# Fitting two helices against an arsenate reductase

The surface covered by this binder runs along one helix of an arsenate reductase from Rhodocytophaga, through a proline-containing loop and onto the neighbouring strands. Charged side chains cluster at one end of that helix, followed by tyrosines and small residues. The binder, a 66-residue miniprotein, lay across the patch with two helices.

Target sequence: MDFNKDTVLIIYKGNSRSDKEGYGYASALKPHVHDIDVTKEPLTSTQIKEIADKLGVDVEALVDKESDIYKEEYTGMSFDASNWLNILSQKPGLLRTPIIFDGENGHIFESGRDVIKYGTTQKGM

Starting binder: SREEKIEKLLDAAIKGAHTARKYFDKLDEAKKKGASKEKIEEIKAIIAQIHKNVQGYVYQHIQLRQ

Predicted structure:
Amino acid sequence: MDFNKDTVLIIYKGNSRSDKEGYGYASALKPHVHDIDVTKEPLTSTQIKEIADKLGVDVEALVDKESDIYKEEYTGMSFDASNWLNILSQKPGLLRTPIIFDGENGHIFESGRDVIKYGTTQKGM
Amino acid sequence: SREEKIEKLLDAAIKGAHTARKYFDKLDEAKKKGASKEKIEEIKAIIAQIHKNVQGYVYQHIQLRQ
Repeated sequence: MDFNKDTVLIIYKGNSRSDKEGYGYASALKPHVHDIDVTKEPLTSTQIKEIADKLGVDVEALVDKESDIYKEEYTGMSFDASNWLNILSQKPGLLRTPIIFDGENGHIFESGRDVIKYGTTQKGM
Repeated sequence: SREEKIEKLLDAAIKGAHTARKYFDKLDEAKKKGASKEKIEEIKAIIAQIHKNVQGYVYQHIQLRQ
């Protein structure tokens, strides 16, 4: 994963209009953008662990408990971090997105439009 | 329509980000090959212009969405 100072890293679901808005807003932060569409390139357990560590959160915090998958299959269940890593790597729909790193500073956004709070739109001098 | 313009602006911003990424790859390749300072600065200028366009599309998108 590319977490360097000069790069924006965008982890998103390509089939989500909300996430695409977040991608657009995040791409205005810096010219060097790396993106991962988790619906096409599922994250490995190692990558998910790296993301959680860089965010400073437990792996379970990456789980979208408002998703239909969670509600249908995982509501009320308790798992350790190793189990959540495996589940998230197999079912990217459970991942909270978008996740955006502006250099080393990362954040999980509730919706793509919330990225505006962190991004600066182009403004004339 | 307003909704069509909103969607086109977002798509243009994302496409611009992808294009800038390709030019960053070209910049890295040029540096590895020992390209001239003039060639390096040319690629950097292209990246800067693409990013400026992306910022403009995002700004317009935000204004229309309000």

The structures here were modelled, and each mutation's effect was inferred from a computed assessment of the interface rather than measured. Every mutant was built from, and compared with, the best sequence so far, called the working design.

## The first helix against target K20 and Y23

Changing I to P at binder position 14 reduced predicted binding. The isoleucine had rested against target K20 and Y23, whereas proline reached only Y23, and binder H18 lost its hydrogen bond to that tyrosine. Proline also lacks the backbone NH that a helix relies on, which may have added to the cost.

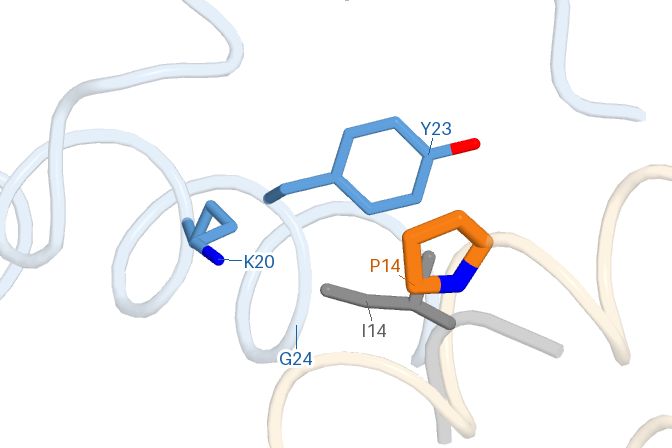
I to P at position 14 near target K20, Y23 and G24, with the old side chain gray, the new one orange and target residues blue. Each close-up shows one of several predicted models, with close polar atoms joined by dashes; the text follows the consensus of the predictions, so the two can differ.

L to E at position 10, together with I to T at position 62, brought a large predicted loss. Binder L10 had lain against target K20 and E21, and I62, on the second helix, against target Y25 and I116. With both made polar, the binder could not be placed reliably, and neither mutation can be blamed alone.

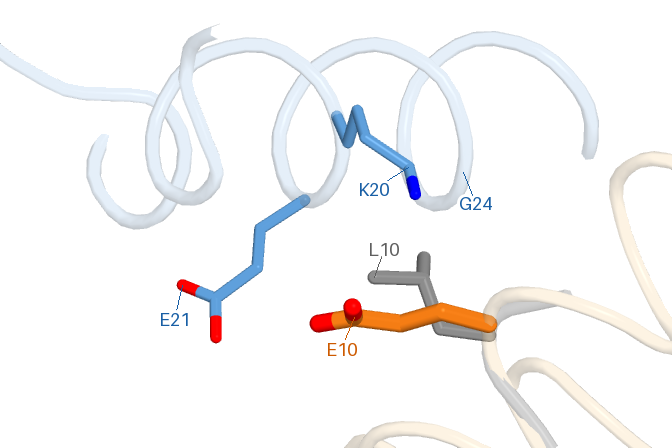
L to E at position 10, overlaid on the earlier pose beside target K20, E21 and G24.

On its own, L to Q at position 10 was predicted to impair binding. Glutamine still met target E21 but no longer K20, and binder I47 slipped off target P31. The hydrocarbon stems of lysine and glutamate probably make a better seat for leucine than for an amide.

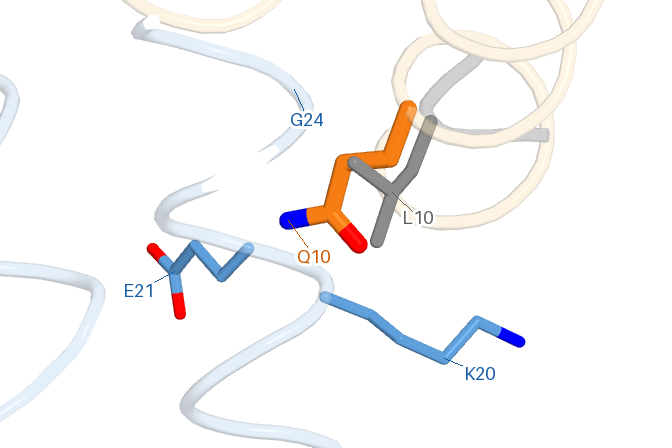
L to Q at position 10, with target K20, E21 and G24.

The next mutant combined I to A at position 14 with Y to V at position 59, and predicted binding fell. Alanine kept only the contact with target Y23, while target K20 also lost its packing with binder L10 and its salt bridge with D11. Binder Y59 had merely grazed target Q122, making position 14 the likelier cause.

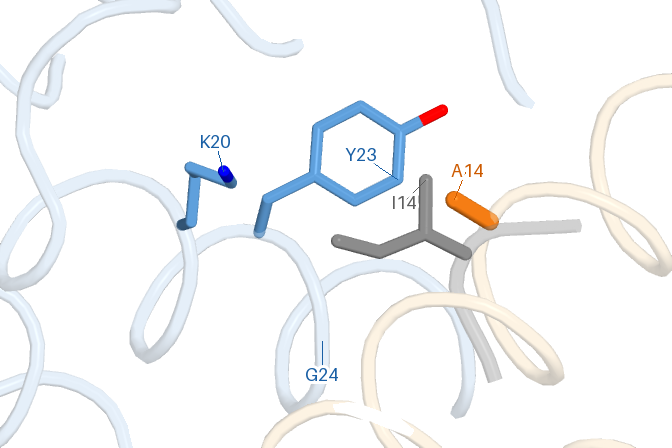
I to A at position 14, with target K20, Y23 and G24.

## The charged rim and the proline loop

R to K at position 65 left predicted binding essentially unchanged. At the end of the second helix, lysine preserved the salt bridge to target E21 and avoided arginine's close approach to the likewise positive target R113. That brought no evident benefit, so the starting sequence remained the working design.

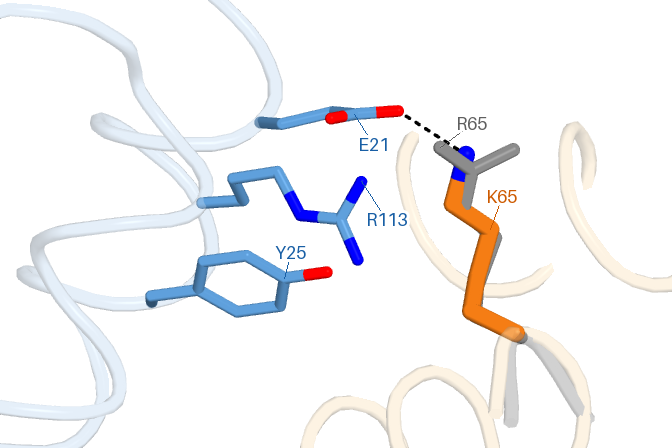
R to K at position 65, with target E21, Y25 and R113.

A large predicted loss followed H to M at position 51. This second-helix histidine had nestled against target A28, K30 and P31 and hydrogen-bonded to the A28 backbone. The mutant had no dependable modelled position, suggesting that a flexible methionine could not stand in for the ring's shape or polarity.

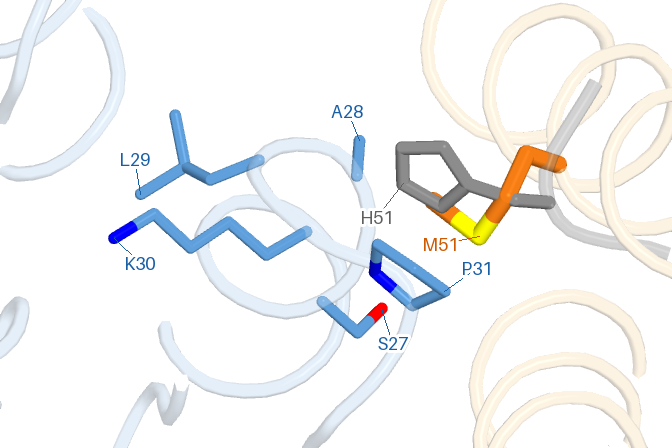
H to M at position 51, beside target residues S27 through P31.

F to V at position 24 lowered predicted binding. From the first helix, phenylalanine had spanned target P31 and H32, but the shorter valine reached only H32. Binder D11 and A17 also lost their respective contacts with target K20 and V33, as though the helix had settled differently.

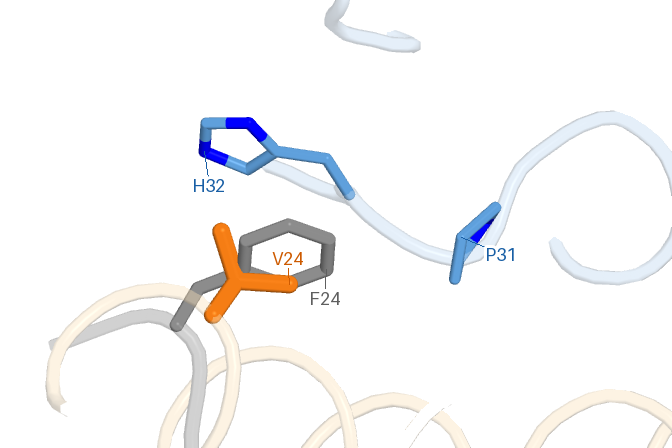
F to V at position 24, with target P31 and H32.

## The target's strands

H to R at position 18 improved predicted binding. Histidine had hydrogen-bonded to target Y23, and arginine kept that bond while adding another to Y12 and a salt bridge to D35. Its reach and charge apparently outweighed two losses, binder I47's contact with target P31 and binder H51's bond to the target backbone. R18 entered the working design.

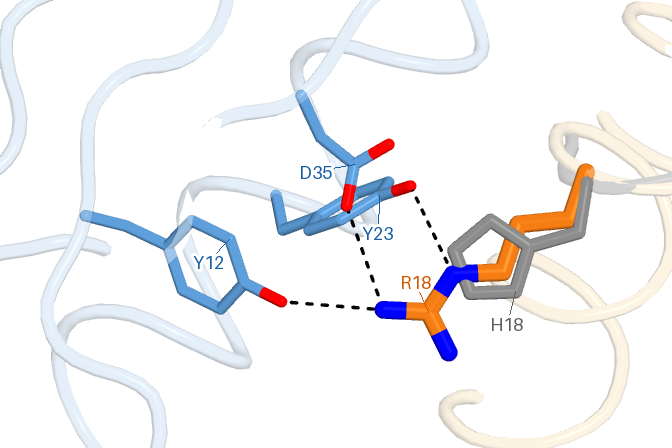
H to R at position 18, with target Y12, Y23 and D35.

Pairing I to L at position 14 with R to A at position 21 sharply reduced predicted binding. Binder R21 had lain against target H34 and hydrogen-bonded to it, a bond alanine's side chain cannot make. Leucine also altered the shape facing target K20 and Y23. No reliable complex emerged, and the two effects could not be separated.

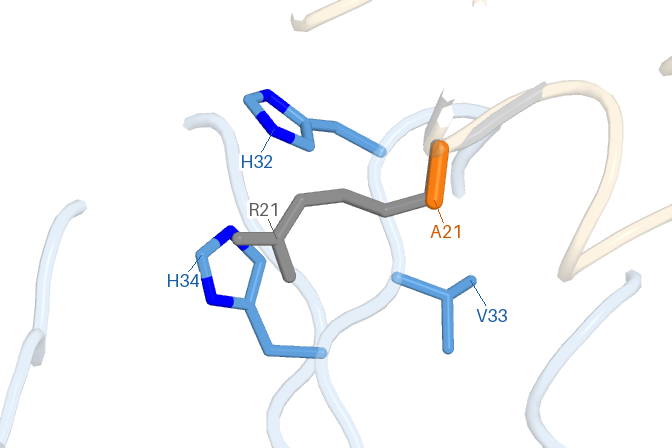
R to A at position 21, overlaid on the earlier pose beside target H32, V33 and H34.

## The second helix along target Y25 and S27

H to M at position 61 and R to A at position 65 together gave a predicted gain. Methionine stayed against target Y25 without histidine's hydrogen bond. Alanine surrendered the salt bridge to target E21 but removed a positive charge near target R113, and binder D11 lost its bridge to target K20. Better nonpolar packing or less repulsion might account for the gain, although easing that repulsion with lysine had not helped. Both mutations were carried forward.

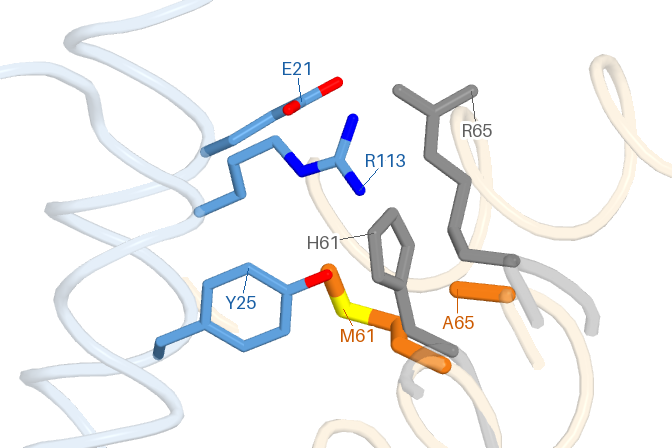
H to M at position 61 and R to A at position 65, with target E21, Y25 and R113.

With V to I at position 54, predicted binding held steady. The larger side chain touched target A28 as well as S27, and binder H51 regained its backbone hydrogen bond. These additions made no clear difference, and valine stayed.

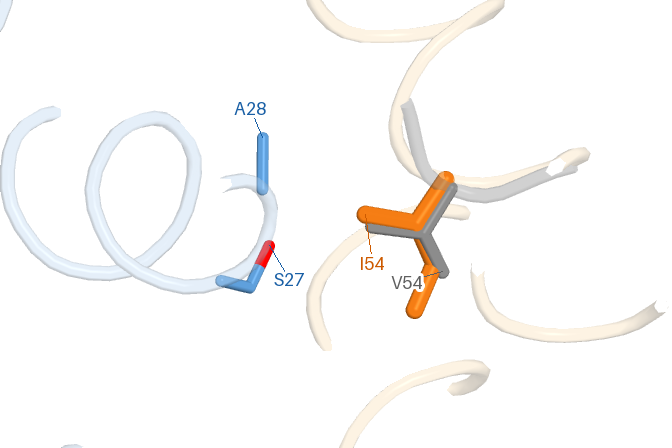
V to I at position 54, with target S27 and A28.

## The first helix across the middle of the site

I to F at position 14 plus I to V at position 47 was predicted to impair binding severely. Phenylalanine touched target Y23 but lost K20, as proline and alanine had. Binder position 47 only brushed target P31 before and after, so a poorly fitting ring at 14 is the more plausible explanation.

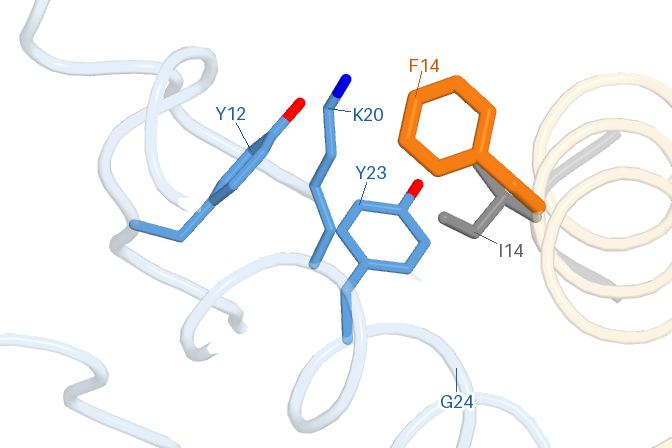
I to F at position 14, with target Y12, K20, Y23 and G24.

After L to D at position 10 and A to E at position 20, predicted binding dropped steeply. In the working design, L10 had covered target R17, K20 and E21, while binder A20 had skimmed target P31. The mutant's placement was uncertain, but a short acid beside target E21 could have traded packing for repulsion.

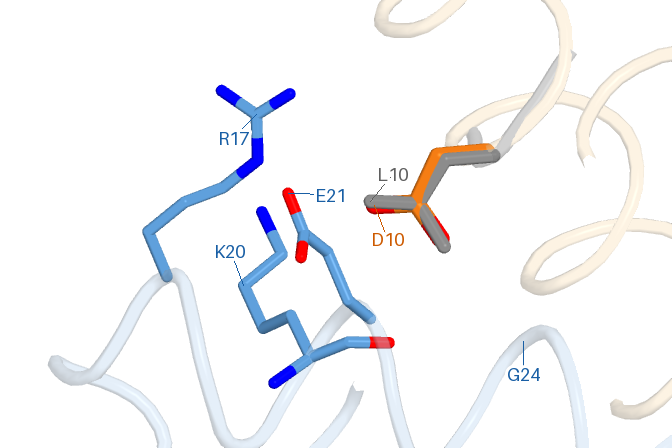
L to D at position 10, overlaid on the earlier pose beside target R17, K20, E21 and G24.

R to I at position 21, made with I to V at position 47, produced a large predicted loss. The new isoleucine met target V33 in place of H34, and binder R18 lost its bond to target Y23. Position 47 remained marginal, which points to the missing H34 interactions without proving their role.

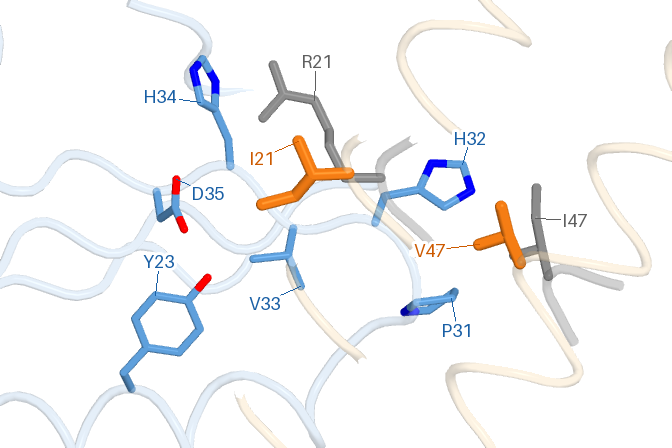
R to I at position 21 and I to V at position 47, with target Y23 and P31 through D35.

A to V at position 17 reduced predicted binding. Valine added target Y23 to alanine's contact with V33, but binder I14 left target K20, and binder R18 and R21 lost hydrogen bonds to target Y23 and H34. The extra bulk seems to have pushed its neighbours out of place.

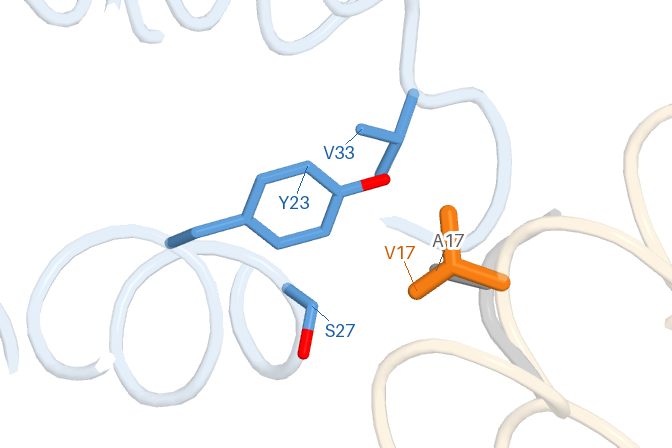
A to V at position 17, with target Y23, S27 and V33.

## The flanks at target E21 and H32

L to V at position 10 with M to Y at position 61 made no appreciable difference to predicted binding. Valine held target K20 and E21 but lost R17. Tyrosine exchanged packing against target Y25 for contact with G24 and hydrogen bonds to the backbone at E21 and Y25. Polar contacts elsewhere came and went, and neither mutation was kept.

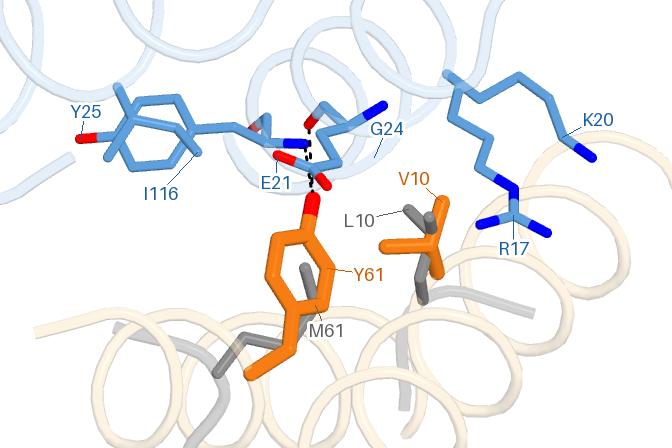
L to V at position 10 and M to Y at position 61, with target R17, K20, E21, G24, Y25 and I116.

I to Y at position 6 and F to K at position 24 left predicted binding about level. Where isoleucine had hardly reached target R17, tyrosine hydrogen-bonded to target E21 and Y25. Lysine kept target H32 but lost P31, while binder I47 and H51 made new contacts nearby. Gains may have offset losses, and the working design stood.

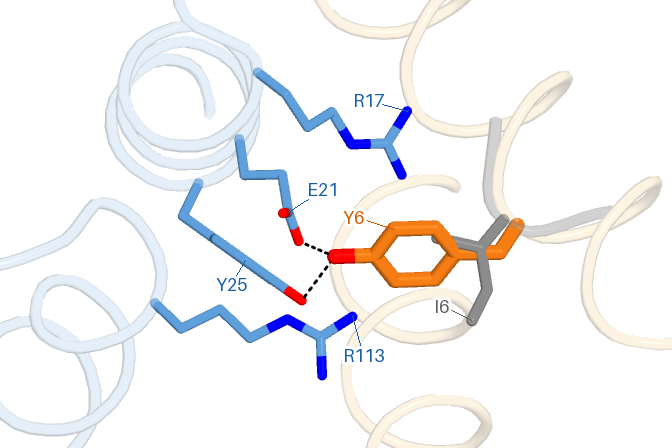
I to Y at position 6, with target R17, E21, Y25 and R113.

L to Y at position 10 was predicted to improve binding, and was adopted. The ring lay on target K20 and E21, giving up R17. Binder I6 now touched target E21, and binder E3 formed a salt bridge to target R113, albeit close to the like-charged E21. Binder R18 lost its bond to target Y23. A broad ring over the two side-chain stems may have seated this end better.

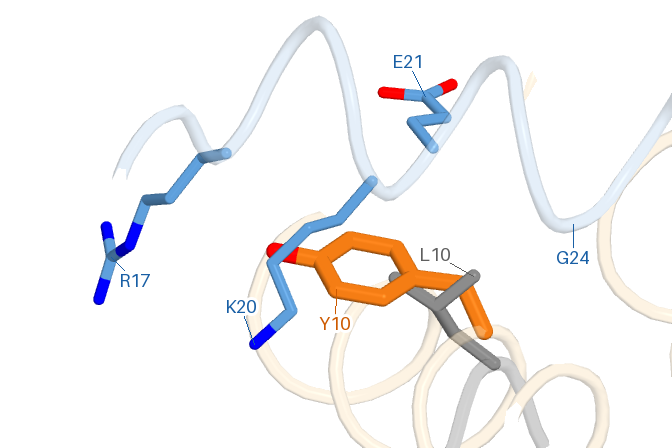
L to Y at position 10, with target R17, K20, E21 and G24.

Combining R to Q at position 21 with F to P at position 24 greatly reduced predicted binding. The original pair had covered target H34, P31 and H32, and the mutant found no trustworthy placement. Lost contacts and a proline-distorted helix are both possible causes.

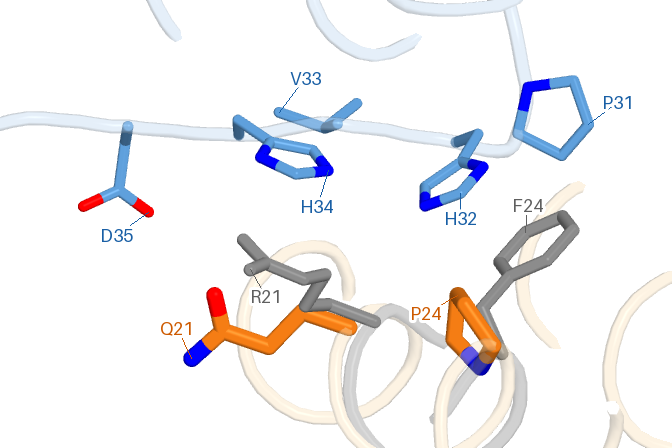
R to Q at position 21 and F to P at position 24, overlaid on the earlier pose beside target P31 through D35.

## The whole interface

The best design carried four mutations: L to Y at position 10, H to R at position 18, H to M at position 61 and R to A at position 65. Its predicted binding was much improved over the start, and its interface was modelled with confidence.

Final binder: SREEKIEKLYDAAIKGARTARKYFDKLDEAKKKGASKEKIEEIKAIIAQIHKNVQGYVYQMIQLAQ

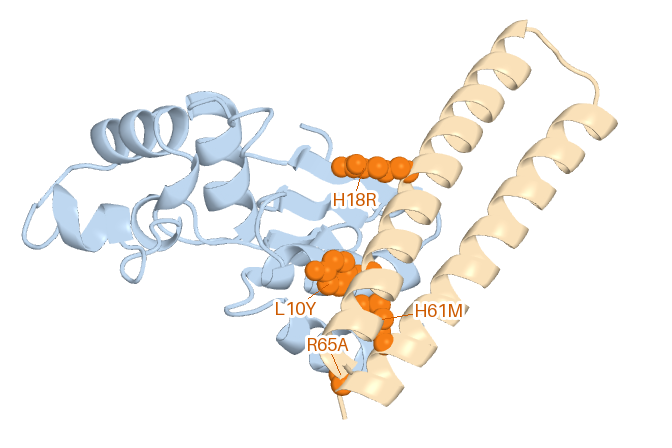
The final complex, with the target pale blue, the binder pale orange and the mutated side chains as orange spheres.

On the binder's first helix, the predictions favor a nonpolar or aromatic surface at position 10, best of all tyrosine, over the stems of target K20 and E21. They favor isoleucine at 14 to span target K20 and Y23, a small alanine at 17, and phenylalanine at 24 over target P31 and H32. Long arginines suit the strands, with position 18 reaching target Y12 and D35, and position 21 reaching H34.

On the second helix, they favor histidine at 51 against the target's loop and, as a pair, methionine at 61 and alanine at 65 near target Y25 and R113. They argue against helical prolines, glutamine or acids at 10, added bulk at 17 and replacing binder I14, R21 or H51, although several of those warnings rest on double mutants. Extra contacts alone did not ensure a predicted gain, especially when they came at the expense of neighbouring ones.